Biochemist: The target, large ribosomal subunit protein eL27 from jawed vertebrates, is rich in lysine and arginine, yet the site in question mixes greasy side chains with polar groups and loop backbone. How does an antibody Fv cover such a surface and repay the cost of displacing its water?

The target sequence: MGKFMKPGKVVLVLAGRYAGRKGVIVKNIDDGTSDRPYSHALVAGIDRYPRKVTARMGKKKVAKRSKIKSFVKVYNYNHLMPTRYSVDIPLDKTVVNKDVFRDPALKRKARREAKVKFEERYKTGKNKWFFQKLRL

The starting VH and VL: VH: QVQLVQSGAEVKKPGSSVKVSCKASGGIFLISFIHWVRQAPGQGLEWIGRILPLDDSTNYNQKFKGRATITADKSTSTAYMELSSLRSEDTAVYYCARLDTRGFSIFAYWGQGTLVTVSS VL: QIQLTQSPSSLSASVGDRVTITCSASSSVNYVYWYQQKPGKAPKAWIYYTKNLASGVPSRFSGSGSGTDYTLTISSLQPEDFATYYCQQHKSLPWTFGGGTKVEIK

Here is the predicted structure of the unmutated complex.
Amino acid sequence: MGKFMKPGKVVLVLAGRYAGRKGVIVKNIDDGTSDRPYSHALVAGIDRYPRKVTARMGKKKVAKRSKIKSFVKVYNYNHLMPTRYSVDIPLDKTVVNKDVFRDPALKRKARREAKVKFEERYKTGKNKWFFQKLRL
Amino acid sequence: QVQLVQSGAEVKKPGSSVKVSCKASGGIFLISFIHWVRQAPGQGLEWIGRILPLDDSTNYNQKFKGRATITADKSTSTAYMELSSLRSEDTAVYYCARLDTRGFSIFAYWGQGTLVTVSS
Amino acid sequence: QIQLTQSPSSLSASVGDRVTITCSASSSVNYVYWYQQKPGKAPKAWIYYTKNLASGVPSRFSGSGSGTDYTLTISSLQPEDFATYYCQQHKSLPWTFGGGTKVEIK
């Protein structure tokens, strides 16, 4: 399990508000910490997936459908299922880190960083599986 | 709201097998591990194993040395635990259980239990 | 496999008493969970990650410990607290439970 939980790995969330959602490992902590003595990971993920777009849609409709709602959360490894997929989306780790949970303003900034970077990547057409809602 | 409903009590002879069912409702069956835990009369709790229905991934307590088989039926949202080569010490209440949905990794949802009595 | 030994196996106490239950692991674990079980019923989630109370658990319950030694404490025992309490580890498979501590009315 720990060998699969590396930065950039795509995971499926198994519990909590975002159960069934996909995310990416931002930081893995295999040995735990004093405040979280279990194996855990910081995950940035997709709460609301972008909707499909076609070449026939107008620009206003495409922009609306391409929006992503993100989340940032720490998970126990027991609530993450690693997938075979990885992504190389460059999240700014000075913005997206574990310290953001002490301050609601920092948490909002971390979610926005993830949202911006996910939307940028989605527009390139890369990592299509990550941006597709899993039918469960 | 997660609910787990188990099959009824069974009386078995030594050397036979038993298959206990656990029908899950609420939550998302495919991504929820179903665990099996037993409790002999007057005794503590013993973890048997678990399954993730999405891909049938399992883990077993080695104590059962291949006697336990855990399966899931996605179409009926039901997990099964089969224990073979039954002995009198296998007499116990068998529970299915799921972790909390909030991510604390604690068993928050339990079936009502299935008493399996092994006697000759 | 990590074995958990609970002490005492049973105790008798009066309403209002302070009760302490111990859980000792055969090797270091990072935390333990606690469950309350009443006769004829499945266990109930009680304390997670050593010290955090599950939803609905009264504040008279507390947990502490580290390494191999953990405790559950009830500061002032109430009639609804008479039950059996189990500790659990899941640092490594197989997940294991303590043998239980039965808290009985005196």

Structural biologist: Every structure and outcome here is a prediction, with no measured affinity behind it. Numbering is sequential along each chain. Binder residues carry VH or VL, and all others belong to the target. Each trial is compared with the incumbent, the best design so far.

Biochemist: The first trial is VH D100→G + VH S105→T, both in CDR-H3. What happens?

Structural biologist: The starting design has no reliable placement on the target, so its contacts are unknown. Predicted affinity decreases, and the variant is not reliably placed either. Glycine may loosen the loop, but the two effects cannot be separated.

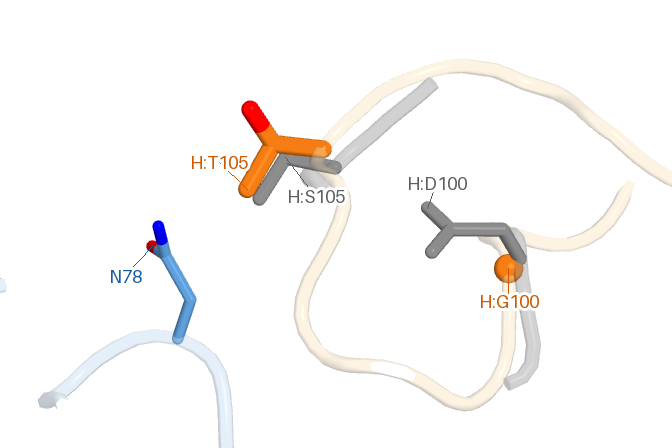
VH D100→G + VH S105→T near target N78, with the old binder overlaid on the new pose; old side chains are gray, new ones orange and target residues blue. In every panel, a dashed line is a polar contact in that particular model; the text follows the consensus of the predictions, so the two can differ.

Biochemist: What about VL H90→L in CDR-L3?

Structural biologist: The histidine has no known partner. Computed binding goes down. The placement stays uncertain, so I can only suggest that a purely hydrocarbon side chain suits this position poorly.

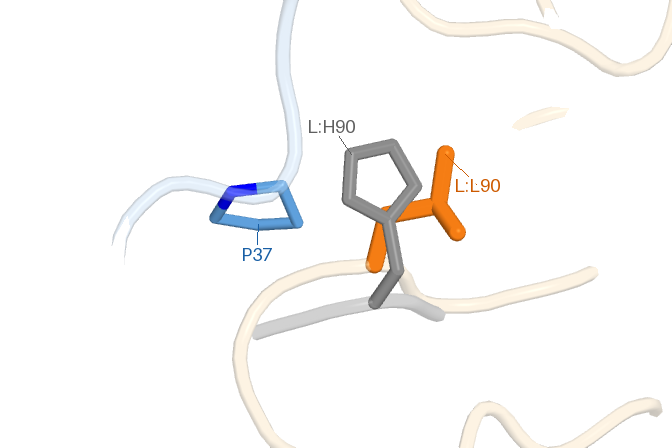
VL H90→L near target P37, with the old binder overlaid on the new pose.

Biochemist: And VL Y49→W in CDR-L2?

Structural biologist: This trades a phenol for a larger indole, and predicted affinity decreases. Added bulk or the missing hydroxyl could matter, though there are no dependable contacts to consult.

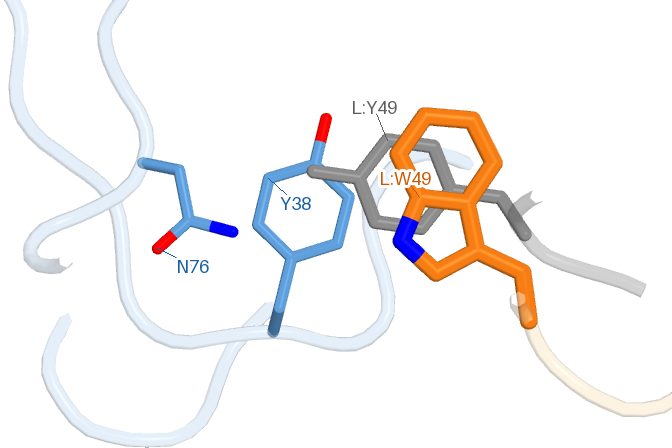
VL Y49→W with target Y38 and N76.

Biochemist: What does VH L54→D do in CDR-H2?

Structural biologist: With a carboxylate replacing leucine, computed binding goes down. Neither complex is well defined, but a charge would be costly if this position has to be buried.

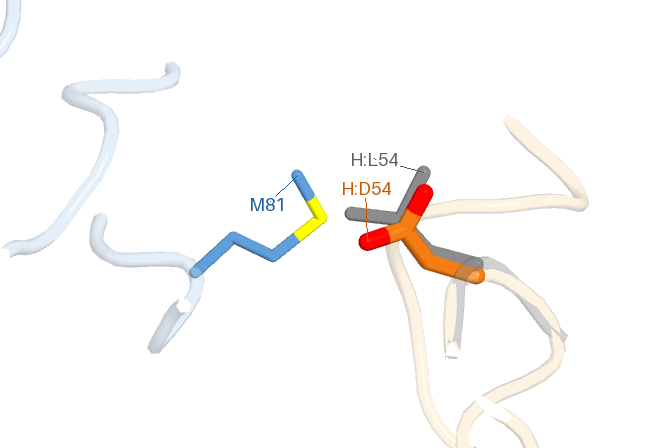
VH L54→D near target M81, with the old binder overlaid on the new pose.

Biochemist: Next is VH I31→L + VL H90→Y, in CDR-H1 and CDR-L3.

Structural biologist: One moves a methyl branch and the other enlarges a ring. Predicted affinity is about unchanged, and the incumbent stays. The placement remains unclear, and the substitutions could be individually neutral or could offset each other.

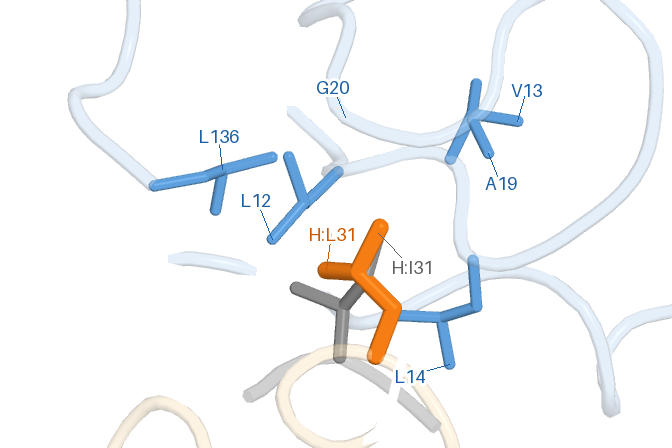
VH I31→L among target L12, L14, A19, G20 and L136.

Biochemist: How does VL N30→I in CDR-L1 fare?

Structural biologist: Swapping the amide for a branched hydrocarbon leaves computed binding roughly level. No trustworthy interface emerges, and the substitution is not kept.

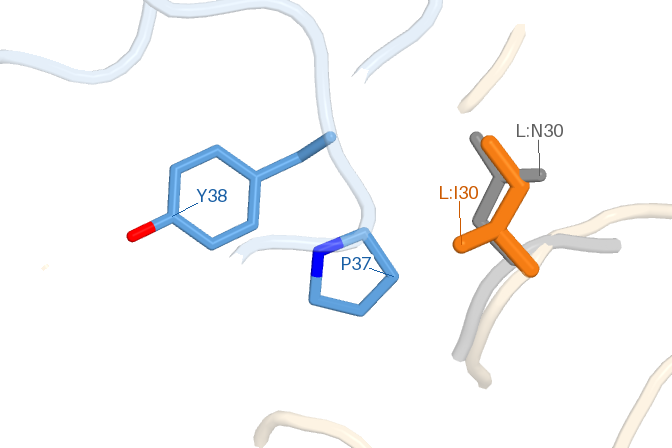
VL N30→I with target P37 and Y38.

Biochemist: And VH R102→T + VL Y49→L?

Structural biologist: CDR-H3 gives up a positive charge and CDR-L2 its phenol. Predicted affinity decreases, again without usable contacts. Both trials replacing VL Y49 are consistent with a preference for tyrosine, although here the lost arginine could be responsible.

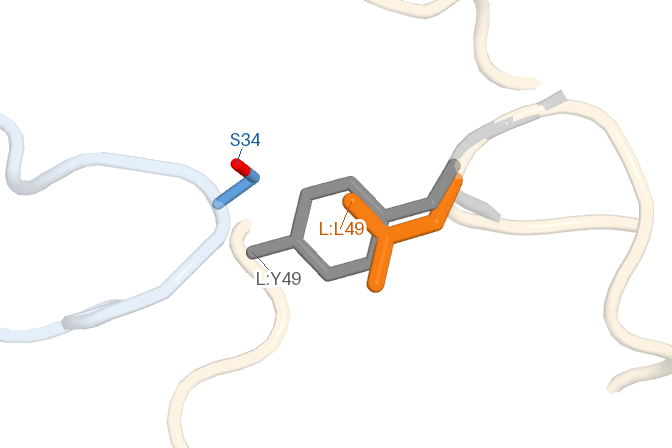
VL Y49→L near target S34, with the old binder overlaid on the new pose.

Biochemist: What about two asparagines, VH D100→N + VL H90→N?

Structural biologist: Neither old residue has an assignable contact. Computed binding goes up, making this the incumbent, and the Fv now has a credible placement. VH N100 grazes H79, and VL N90 grazes N78. Small neutral amides may suit this polar patch, but such light contacts explain little, and neither substitution can take the credit alone.

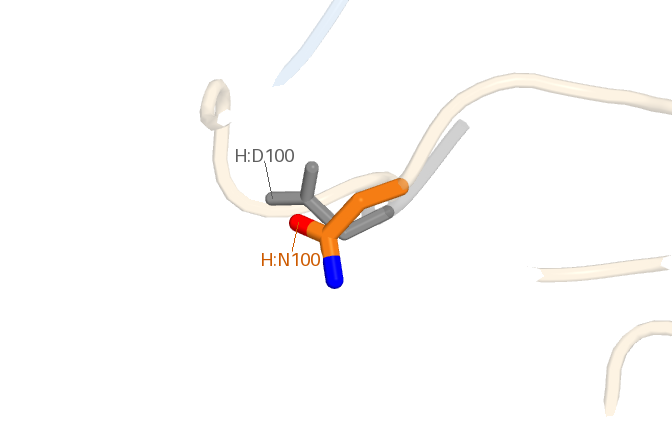
VH D100→N, with no target residue near enough to draw.

Biochemist: On that background, what does VL N30→G do?

Structural biologist: The asparagine rests against P37. Predicted affinity increases, and glycine is carried forward. It only brushes P37, but VL N90 gains a backbone hydrogen bond to N78. Removing the side chain may let the VL loops settle more favorably, an opportunity isoleucine would not offer.

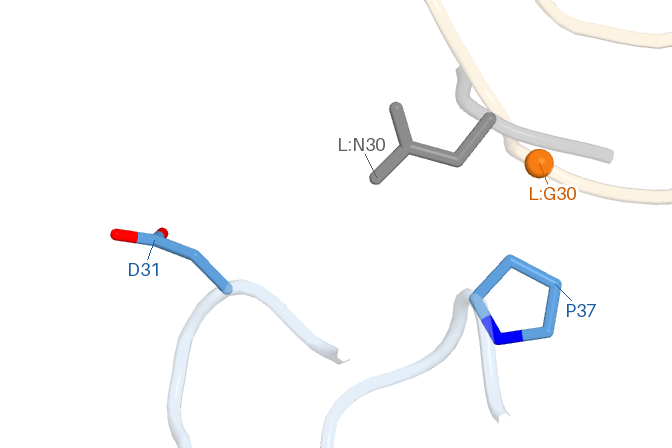
VL N30→G with target D31 and P37.

Biochemist: What happens with VH I31→E + VH L52→M?

Structural biologist: VH I31 nestles against L14, A19 and L136, while VH L52, in CDR-H2, leans on M81. Predicted affinity decreases sharply, and the pair is dropped. The variant can no longer be placed reliably, so there are no new contacts to read. I suspect the glutamate, since a carboxylate among those hydrocarbons would shed its water with no partner in return. The more flexible methionine may contribute too.

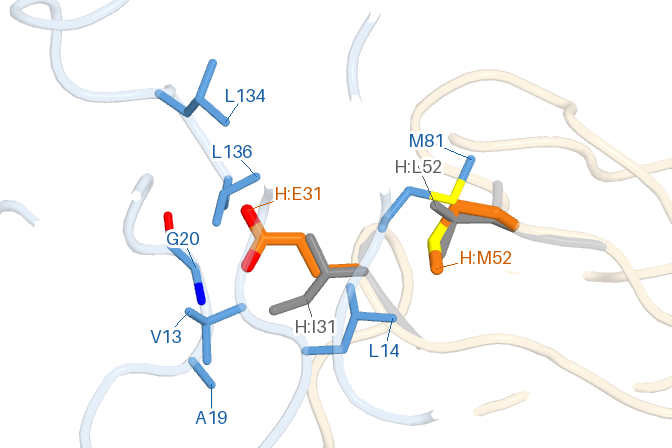
VH I31→E + VH L52→M near target L14, A19, M81 and L136, with the variant overlaid on the earlier design's pose.

Biochemist: Back in CDR-L1, what about VL G30→R?

Structural biologist: Glycine has just that faint contact with P37. With arginine, computed binding goes down, so glycine stays. The arginine lies against D31 and P37 and hydrogen-bonds to the D31 backbone, while the backbone bond between VL N90 and N78 disappears. The long side chain seems to gain its contacts at the expense of the neighboring fit.

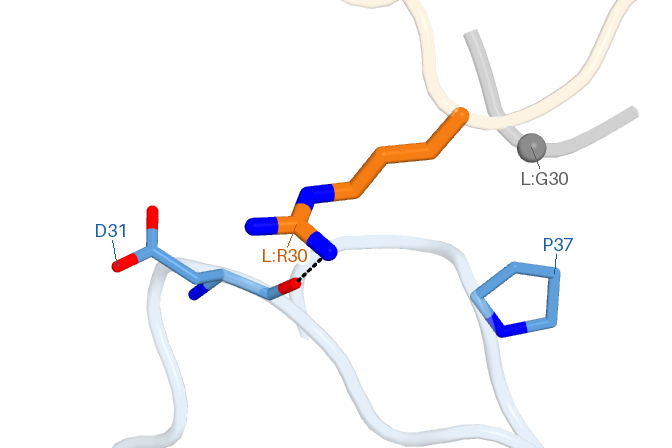
VL G30→R with target D31 and P37.

Biochemist: And one residue along, VL Y31→S?

Structural biologist: The tyrosine lies against P37 and Y38. Predicted affinity increases greatly, and this becomes the incumbent. Serine hydrogen-bonds to the P37 backbone through both its hydroxyl and its own backbone. Elsewhere, VL N90 and VH S105 each gain a hydrogen bond to N78, and VH S105 trades its hydrogen bond to H79 for close packing there. The bulky ring probably holds the Fv away, whereas serine lets polar groups on both chains reach their partners.

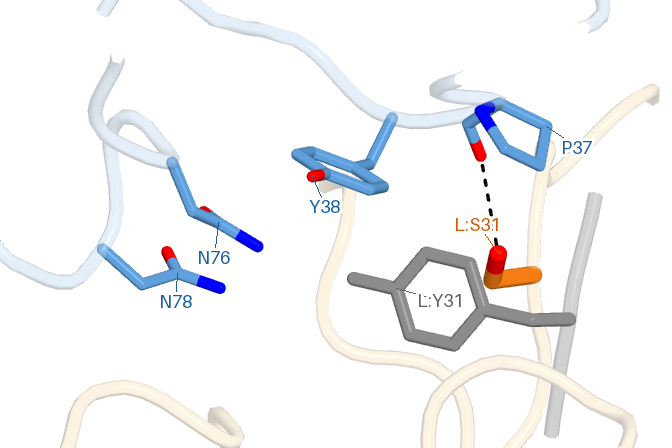
VL Y31→S with target P37, Y38, N76 and N78.

Biochemist: What does VH F104→L do in CDR-H3?

Structural biologist: The phenylalanine only skims H79. Computed binding holds about steady, and the incumbent remains. Leucine skims the same residue, which suggests that the ring contributes little to the interface.

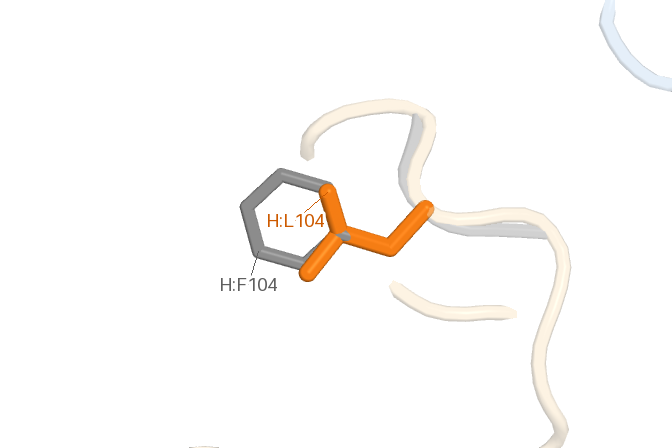
VH F104→L, with no target residue close enough to show.

Biochemist: Next comes VH I28→R + VH D55→F.

Structural biologist: VH I28, in CDR-H1, sits against L136, and VH D55, in CDR-H2, scarcely reaches M81. Computed binding goes up, and both substitutions are kept. The arginine hydrogen-bonds to the G16 backbone, and the phenylalanine covers L12 and M81. Their neighbors engage as well, VH L52 with L14 and VH L54 with L136. Replacing a carboxylate with a ring plausibly extends the hydrophobic cluster, while arginine offers a donor to the target's loop backbone. Their separate shares are unknown.

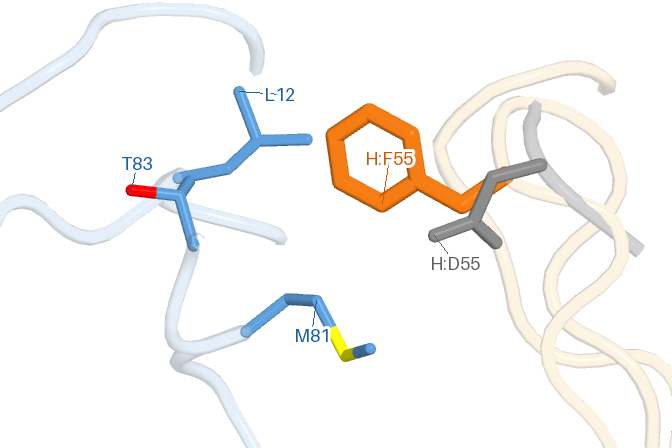
VH D55→F with target L12, M81 and T83.

Biochemist: How about a polar residue in CDR-H3, VH F104→N?

Structural biologist: The ring still makes only glancing contact with H79. There is no real change in predicted affinity, so phenylalanine stays. Asparagine meets H79 just as lightly. With aromatic, aliphatic and amide side chains faring alike, this position appears tolerant.

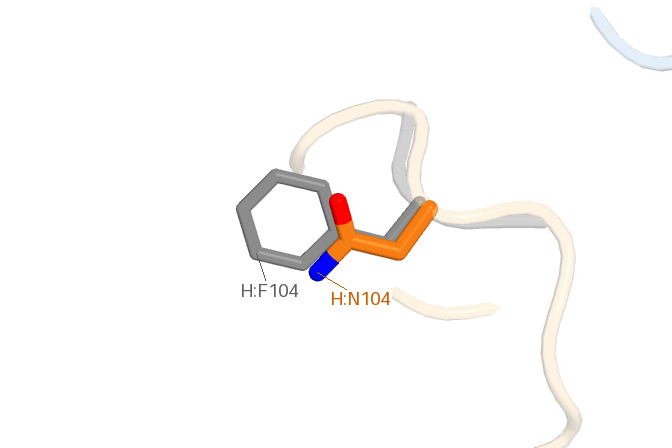
VH F104→N, with no target residue in drawing range.

Biochemist: And VH I31→L + VH F55→R?

Structural biologist: The isoleucine now fits against A19, G20 and L136, and the phenylalanine against L12 and M81. Computed binding goes down steeply, and neither substitution is kept. Leucine retains the isoleucine's partners and adds L12, but arginine leaves the ring's patch and merely brushes W129 and L134. VH L54 loses L136, and a new salt bridge between VL K91 and D31 evidently does not compensate. Disruption of the hydrophobic cluster by arginine is the likelier cause, especially as VH I31→L appears earlier in a neutral pair, though neither is tested alone.

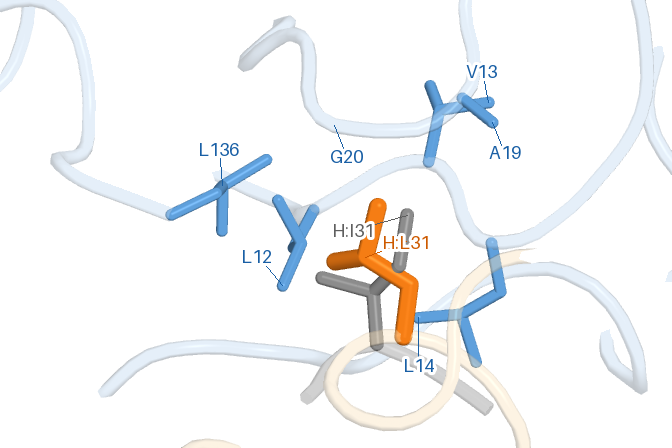
VH I31→L beside target L12, L14, A19, G20 and L136.

Biochemist: What about a charge reversal in CDR-H2, VH R50→E?

Structural biologist: The arginine has only a marginal contact with M1. Predicted affinity decreases by a wide margin, and the incumbent stands. Glutamate finds no consistent partner on the target, and losing so light a contact does not explain the drop. The arginine might support the Fv's own loops, but that is conjecture. A basic target does not automatically reward an acidic substitution.

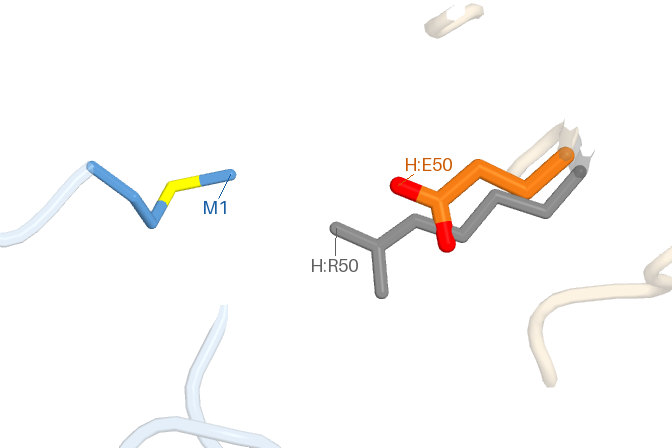
VH R50→E with target M1.

Biochemist: Which design comes out best overall?

Structural biologist: The one carrying VH I28→R + VH D55→F + VH D100→N + VL N30→G + VL Y31→S + VL H90→N. Its predicted affinity is far above that of the start, and its interface is modelled with confidence.

Its VH and VL: VH: QVQLVQSGAEVKKPGSSVKVSCKASGGRFLISFIHWVRQAPGQGLEWIGRILPLFDSTNYNQKFKGRATITADKSTSTAYMELSSLRSEDTAVYYCARLNTRGFSIFAYWGQGTLVTVSS VL: QIQLTQSPSSLSASVGDRVTITCSASSSVGSVYWYQQKPGKAPKAWIYYTKNLASGVPSRFSGSGSGTDYTLTISSLQPEDFATYYCQQNKSLPWTFGGGTKVEIK

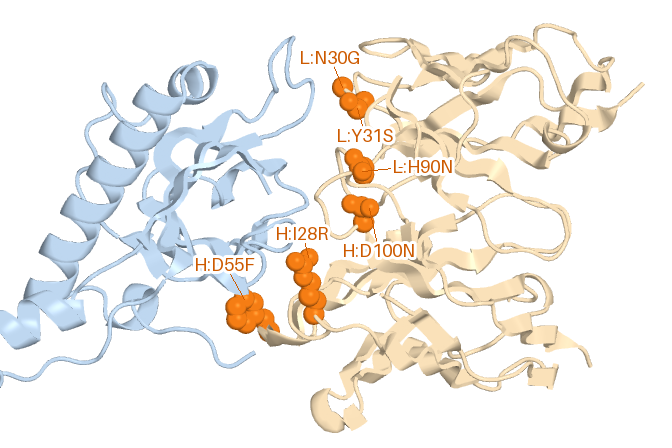
The whole final complex, with the target pale blue, the binder pale orange and the side chains that differ from the start as orange spheres.

Biochemist: So what does this target want from a binder?

Structural biologist: The predictions favor a hydrophobic VH surface beside a compact polar network. VH L30, VH I31, VH F33, VH L52, VH L54 and VH F55 together cover L12, L14, A19, G20, M81 and L136. Alongside them, VH R28 and the backbone of VH T101 hydrogen-bond to the G16 backbone.

Around N78 and H79, they favor short hydrogen-bonding residues, VL N90 and VH S105, with VL W95 and VH L99 supplying the packing. Near P37, they favor small ones, VL G30 to leave room and VL S31 to bond to the backbone. VL Y49 offers both a ring for Y38 and a hydrogen bond for N76, while VH F104 tolerates the alternatives tried.

They argue against bulk facing P37, reversing the charge of VH R50, and putting charges of either sign into the hydrophobic cluster, although that last lesson rests largely on paired substitutions.